A binder for this site on the DUF1883 domain-containing protein from Enterobacteriaceae faced a problem of mixed chemistry. One short helix presents methionine, phenylalanine and alanine right beside serine, arginine and glutamine, so covering the greasy groups risks taking water away from the polar ones.

The target sequence was: MKIKYKHLSVYLYQGDTVEISFRFKTNIYLMNSREFMALQAGMHPAGKNGQFTHSPARLIAPASGNWHIVMFGGDDPADARQMVKVIPKRK

The starting design, a 91-residue minibinder, was: SEEEIIENFFDWAEEMKVKLFENFKENYDEEEEFERYVDRIRGIAGELFEEYLGEIRSPRLRREARERFERFLREAKRYYLRKFREYAAAQ

The predicted pose of the binder on its target:
């Protein structure tokens, strides 16, 4: 059975914080393009992740590039764009 | 070697092409919806290709790899549309 998830594609600079607001326990992945493509091909989720019970969750981009935020397990009606805020690394 | 980097990408891309179709063929009832999915996947593949190409310094190899990638994308789209039509007709 395929697990439903929410997805947002975003460009991040190394050190940027991705802040995710959610209502219910959520498993959040920050995937690079290879990891996200593998997920699309039916492979198990991979990438930097955590199970979060306290909103907001925060993940830090380990490198600059295109990233894919993938969220499993929540039942929040908002789409991913409404849940995600990017906080640039301070100068 | 730089040639091995390029070959590894295309070996992986050919494998992913087949796996992606098999994973998603059942998710779409209409060809237009499927084509939109294919277009999204093409974008992600392009992001990944550029990451691989970033490790290649030879101008000749970079040019040849780009031409090969454009050909791969056209052939992949033809493959997906043919396979989807065959699948839909068998339903």

Every structure and outcome here came from computation, with nothing measured at the bench. Each variant was compared with the working design, the best up to that point.

Met16→Glu changed a residue on the binder's first helix that rested against the target's Ala41. Set against the starting design, it showed a loss in predicted affinity. No reliable pose emerged, but a carboxylate was probably a poor neighbour for that methyl group.

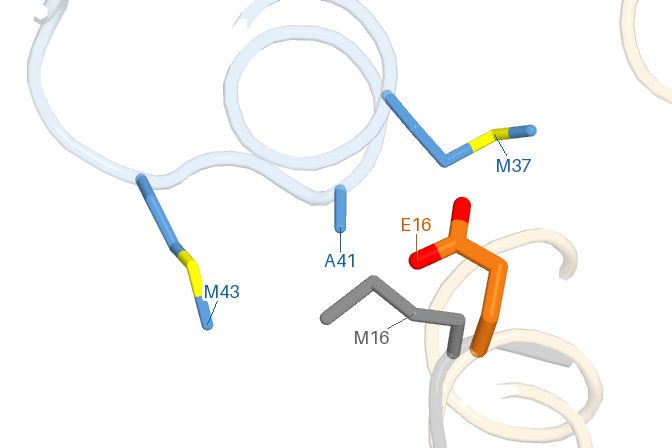
Met16→Glu laid onto the earlier pose, with the old side chain gray, the new one orange and target Met37, Ala41 and Met43 blue. Dashes in these pictures mark polar contacts in a single prediction; the description keeps to bonds found in a majority of the models.

Tyr37→Asp, on the binder's second helix, replaced a ring that only grazed target Gln40. This design was predicted to bind about the same and was not kept. Its placement was uncertain, though the tie suggested that the ring contributed little at this stage.

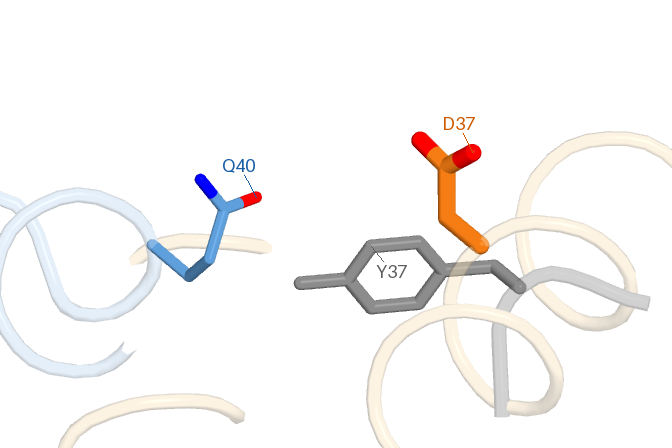
Tyr37→Asp beside target Gln40.

Leu20→Lys altered a first-helix residue nestled among target Met37, Gln40 and Ala41. Carrying it, the binder was impaired in modelled binding and could not be placed with confidence. The likely cost was burying a charge on a largely nonpolar patch.

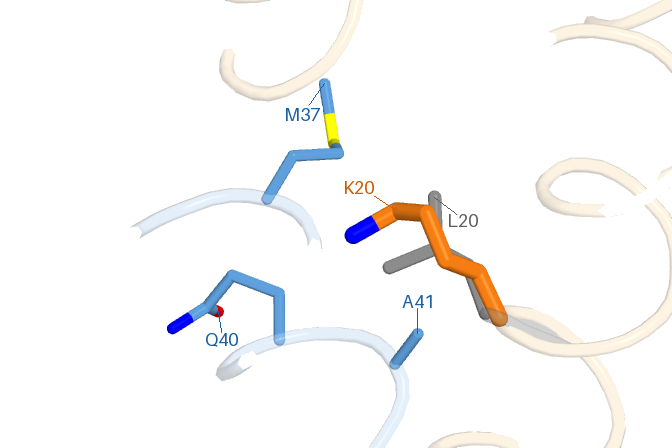
Leu20→Lys laid onto the earlier pose, with target Met37, Gln40 and Ala41.

Trp12→Met removed a first-helix indole lying against target Arg34 and Met37. Against the working design, the prediction was a tie, so tryptophan stayed. The geometry was unresolved, but a long, flexible methionine could plausibly cover some of the same surface.

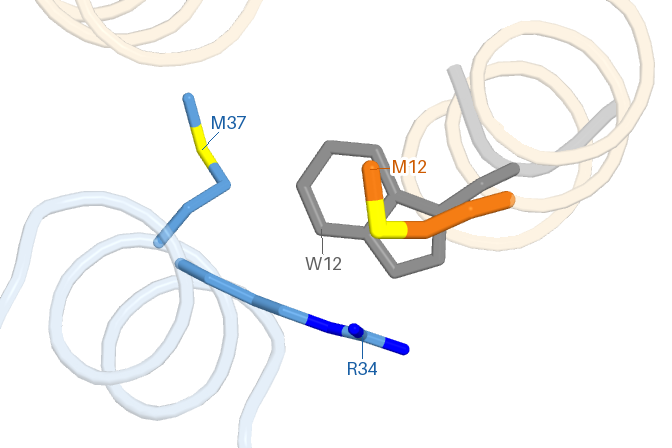
Trp12→Met with target Arg34 and Met37.

Trp12→Val put a short, branched side chain in place of the same indole. Were this swap made, binding would be expected to suffer. There was no dependable pose, but the contrast with methionine suggested that this position needed reach as well as hydrophobicity.

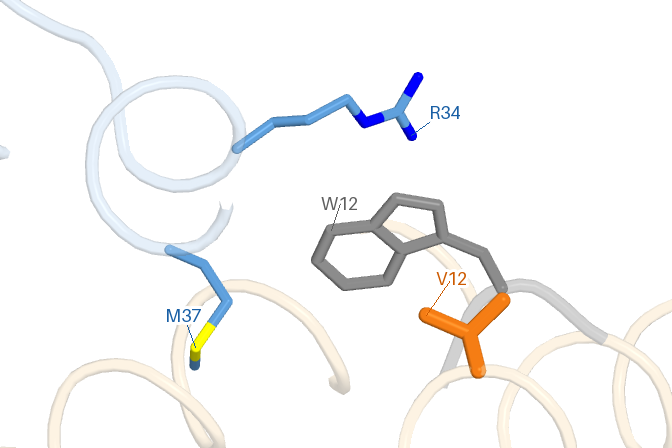
Trp12→Val with target Arg34 and Met37.

Phe24→Asn exchanged a first-helix ring that leaned on target Gln40 for a small amide. The computed result was a gain in affinity, and this became the working design. Asn24 hydrogen-bonded to the backbone of Gln40, while binder Asn23 gained contact with target Gly42. A polar partner probably suited the exposed backbone near the end of the target helix better than a ring did.

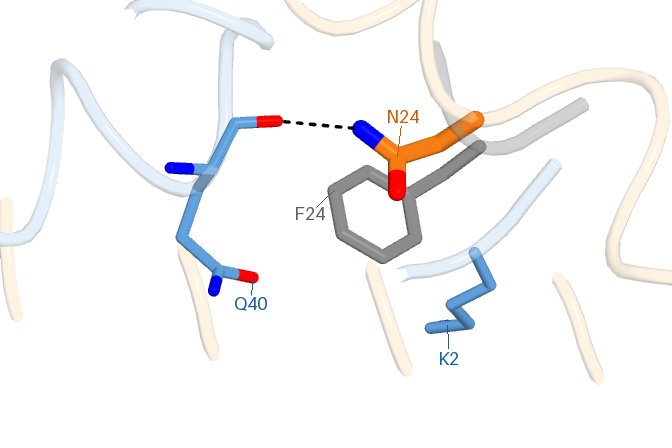
Phe24→Asn with target Lys2 and Gln40.

Lys19→Phe/Tyr52→Trp changed both helices: the lysine had brushed target Ala41, and the tyrosine had hydrogen-bonded to target Arg34. This design was predicted to bind far worse, with no trustworthy pose. Losing the hydroxyl or adding bulk at either position could have been responsible, and the swaps were not separated.

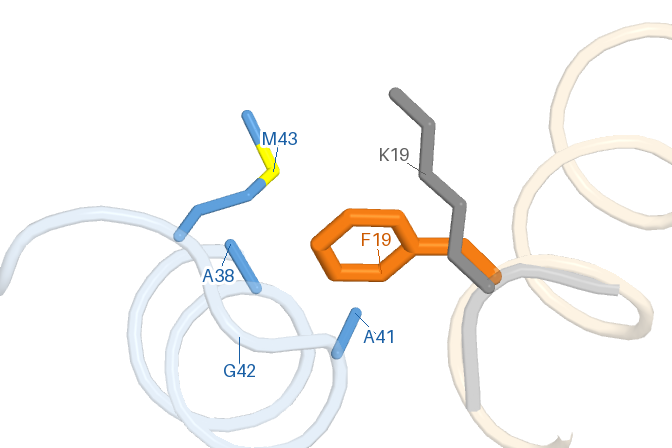
Lys19→Phe laid onto the earlier pose, with target Ala38, Ala41, Gly42 and Met43.

Asn23→Arg/Ile41→Tyr enlarged two interface residues. The asparagine had bonded to the backbone of target Gln40 and touched Ala41 and Gly42, while the second-helix isoleucine lay against target Met37 and Gln40. With both swaps, modelled binding was severely impaired and the arrangement became uncertain. Crowding around Gln40 was a plausible cause, though neither swap could be blamed alone.

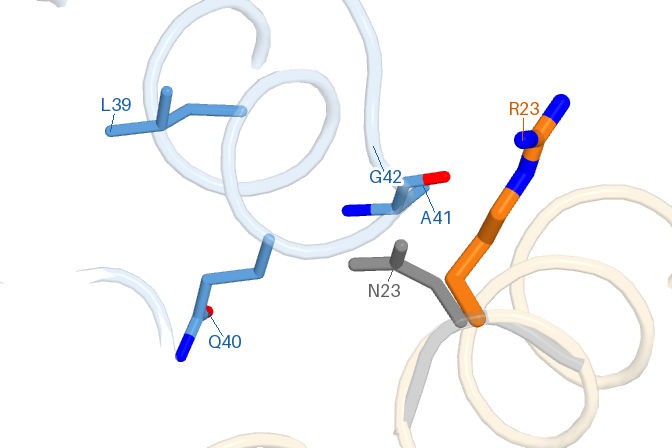
Asn23→Arg with target Leu39, Gln40, Ala41 and Gly42.

Leu20→Val shortened the side chain spanning target Met37, Gln40 and Ala41. In predicted binding it drew level with the working design, which was retained. Valine reached only Ala41. Binder Met16 picked up target Ala38 and Met43, and binder Lys19 also met Met43, but Asn23 and Asn24 lost their hydrogen bonds to the backbone of target Gln40. The gains and losses may have cancelled.

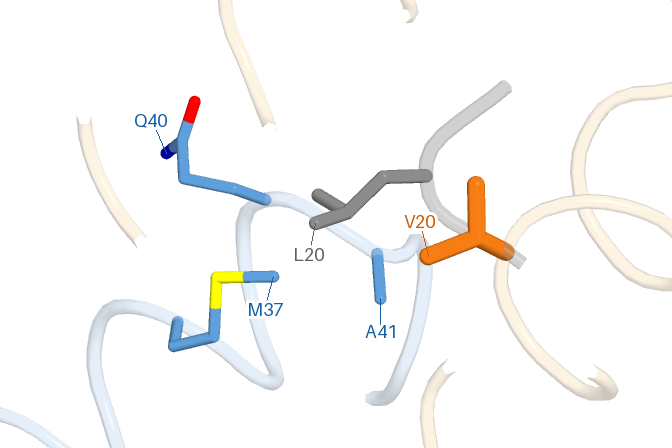
Leu20→Val with target Met37, Gln40 and Ala41.

Tyr37→Thr removed a tyrosine that by now hydrogen-bonded to target Gln40. The prediction was that binding would be compromised. No firm pose was available, but threonine was probably too short to keep that bond, which had been absent when aspartate was tolerated here.

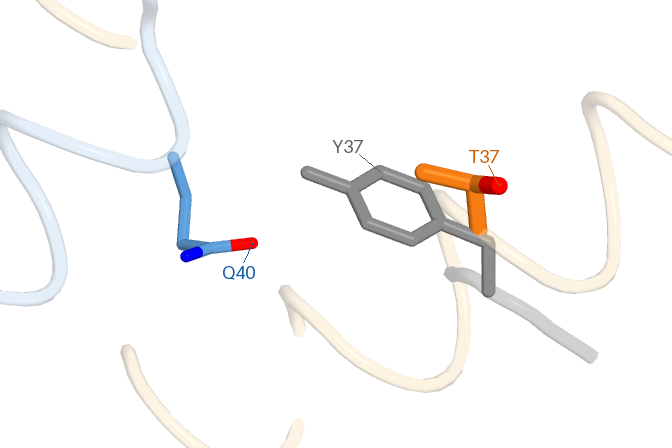
Tyr37→Thr beside target Gln40.

Leu48→Ala trimmed a second-helix residue sitting against target Ser33 and Arg34. It brought a gain in computed affinity and was carried forward. Alanine still touched both, and binder Glu51 now hydrogen-bonded to the side chain and backbone of Ser33. Target Met37 gained contact with binder Met16 and lost it with Ile41. Less bulk apparently let the helices settle differently.

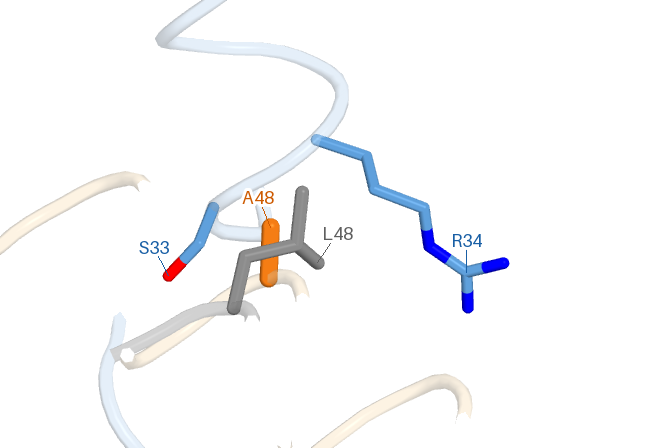
Leu48→Ala with target Ser33 and Arg34.

Arg40→Phe/Ile44→Val changed two second-helix residues, an arginine with no lasting target contact and an isoleucine resting on target Phe36 and Met37. This design was predicted to bind better and became the working design. Phe40 lay against target His7 and Phe36, and Val44 added target Ser33 to the isoleucine's partners. Binder Ile41 regained target Met37 and binder Lys19 met target Ala41, although Glu51 let go of Ser33. Broader packing may have outweighed the lost hydrogen bonds, with the credit belonging to the pair.

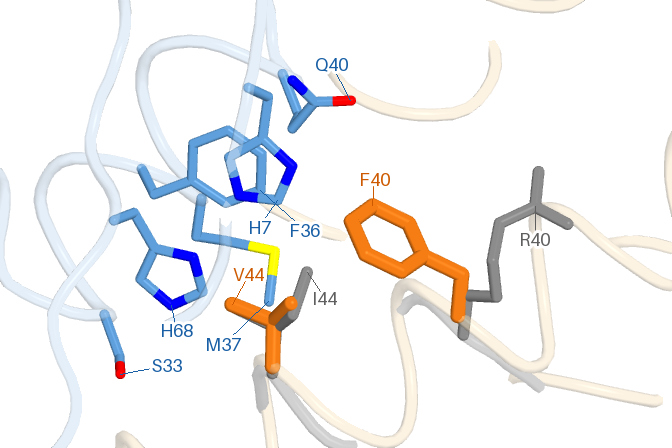
Arg40→Phe/Ile44→Val with target His7, Ser33, Phe36, Met37, Gln40 and His68.

Leu20→Val came up again in this new background, where leucine still touched target Met37, Gln40 and Ala41. Carrying it, the binder improved in modelled binding, and the swap was kept. Valine held Gln40 and Ala41, and the neighbouring asparagines kept their hydrogen bonds, though binder Met16 lost target Met43. The intervening second-helix swaps had perhaps let a shorter residue fit without disturbing those bonds.

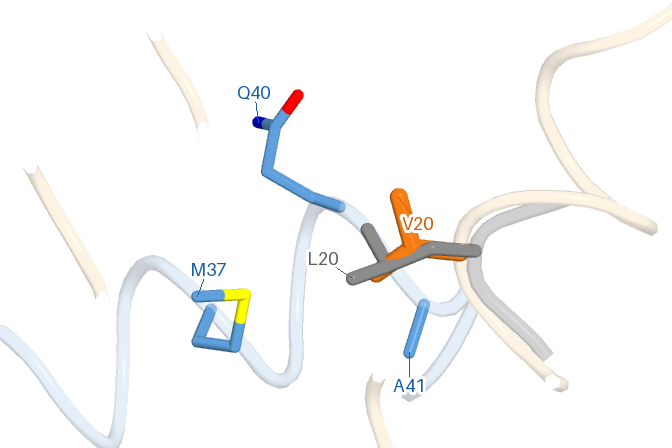
Leu20→Val with target Met37, Gln40 and Ala41.

Phe40→Asp replaced the binder ring lying on target His7 and Phe36. The computed comparison was a tie, so phenylalanine stayed. Aspartate made no persistent contact, while binder Met16 recovered target Met43. The ring therefore seemed dispensable, hinting that the earlier paired gain owed more to Val44 or to removing arginine.

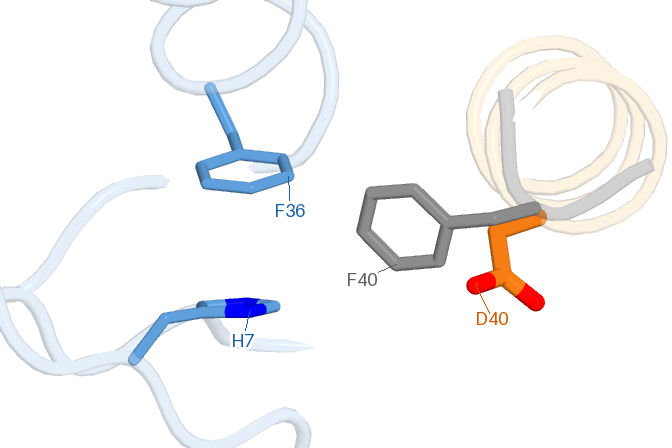
Phe40→Asp with target His7 and Phe36.

Ile41→His/Glu47→Tyr altered the isoleucine over target Met37 and Gln40, along with a second-helix glutamate that hydrogen-bonded to target Ser33 and His68 and touched Asn66. Binding would be expected to weaken with these swaps. His41 kept both partners and added a hydrogen bond to Gln40, whereas Tyr47 retained only Asn66. Losing the glutamate's bonds was a likely cost, but the histidine was never tested alone.

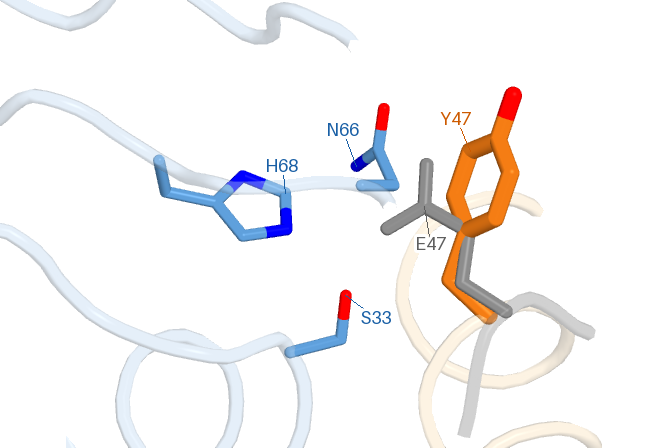
Glu47→Tyr with target Ser33, Asn66 and His68.

Glu47→Pro/Glu51→Asp removed that same glutamate and shortened another that merely skimmed target Ser33 and Asn66. The result was a large loss in predicted affinity, without a credible pose. Proline could both strain the helix and forfeit the hydrogen bonds, although the aspartate may have contributed.

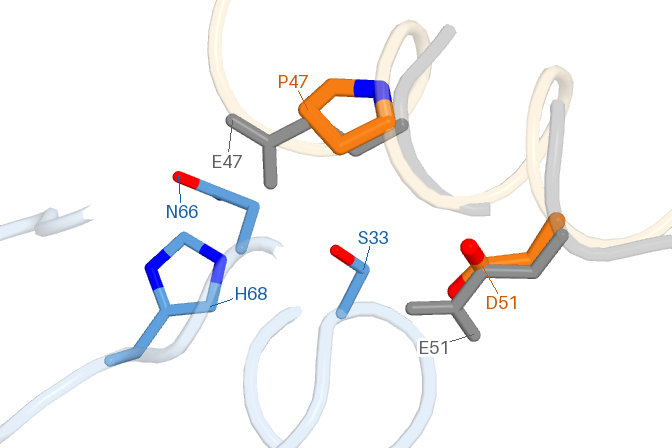
Glu47→Pro/Glu51→Asp with target Ser33, Asn66 and His68.

Glu51→Phe changed only that lightly engaged glutamate near target Ser33 and Asn66. This design was predicted to bind far worse and could not be positioned reliably. The old contacts did not explain so large a drop, though a bulky ring may have suited this polar edge poorly.

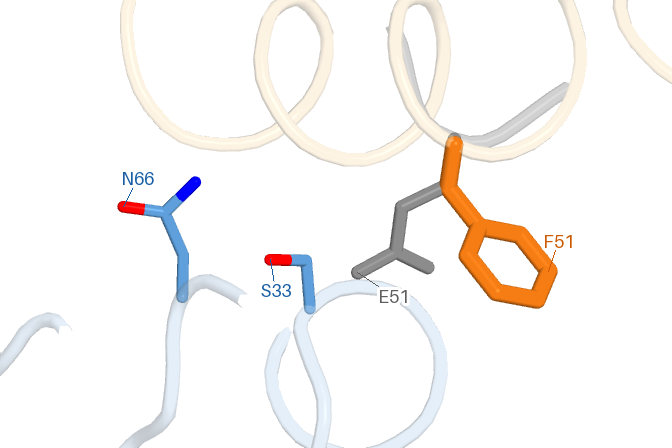
Glu51→Phe laid onto the earlier pose, with target Ser33 and Asn66.

The best design of the series carried Leu20→Val/Phe24→Asn/Arg40→Phe/Ile44→Val/Leu48→Ala. It ranked far above the start in predicted binding, with a confidently modelled interface.

Its sequence was: SEEEIIENFFDWAEEMKVKVFENNKENYDEEEEFERYVDFIRGVAGEAFEEYLGEIRSPRLRREARERFERFLREAKRYYLRKFREYAAAQ

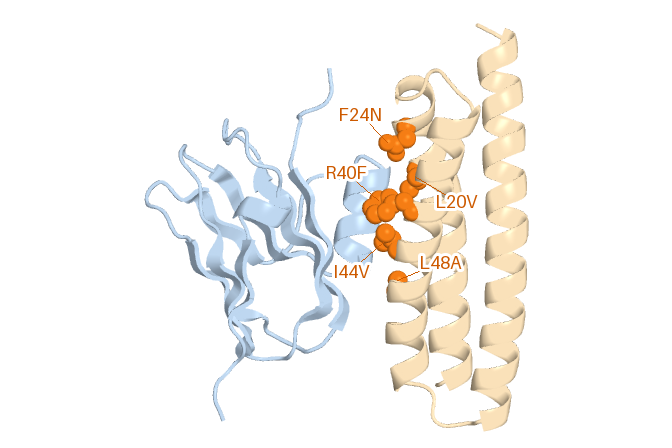
The final complex, with the target pale blue, the binder pale orange and the side chains that differ from the start as orange spheres.

The predictions favoured a binder with a nonpolar centre of modest bulk: Val20, Ile41 and Val44 across the target helix from Ser33 to Ala41, Met16 on target Met37, and a small Ala48 beside target Ser33 and Arg34. Binder position 12 did best with a long hydrophobic side chain, whereas position 40 accepted either a ring or an acid. Around that centre, the favoured design offered hydrogen bonds: Asn23 and Asn24 to the backbone of target Gln40, Tyr37 to its side chain, Glu47 to target Ser33 and His68, and Tyr52 to target Arg34.

The predictions argued against glutamate at binder position 16, lysine at 20, valine at 12, phenylalanine at 51, and shortening Tyr37 once it had a hydrogen-bond partner. Larger residues at 19, 23, 41 and 52, and replacements for Glu47, were also disfavoured, though only as members of pairs. Valine at 20 tied in one background and helped in another, so the preferred size at the centre appeared to depend on the rest of the interface.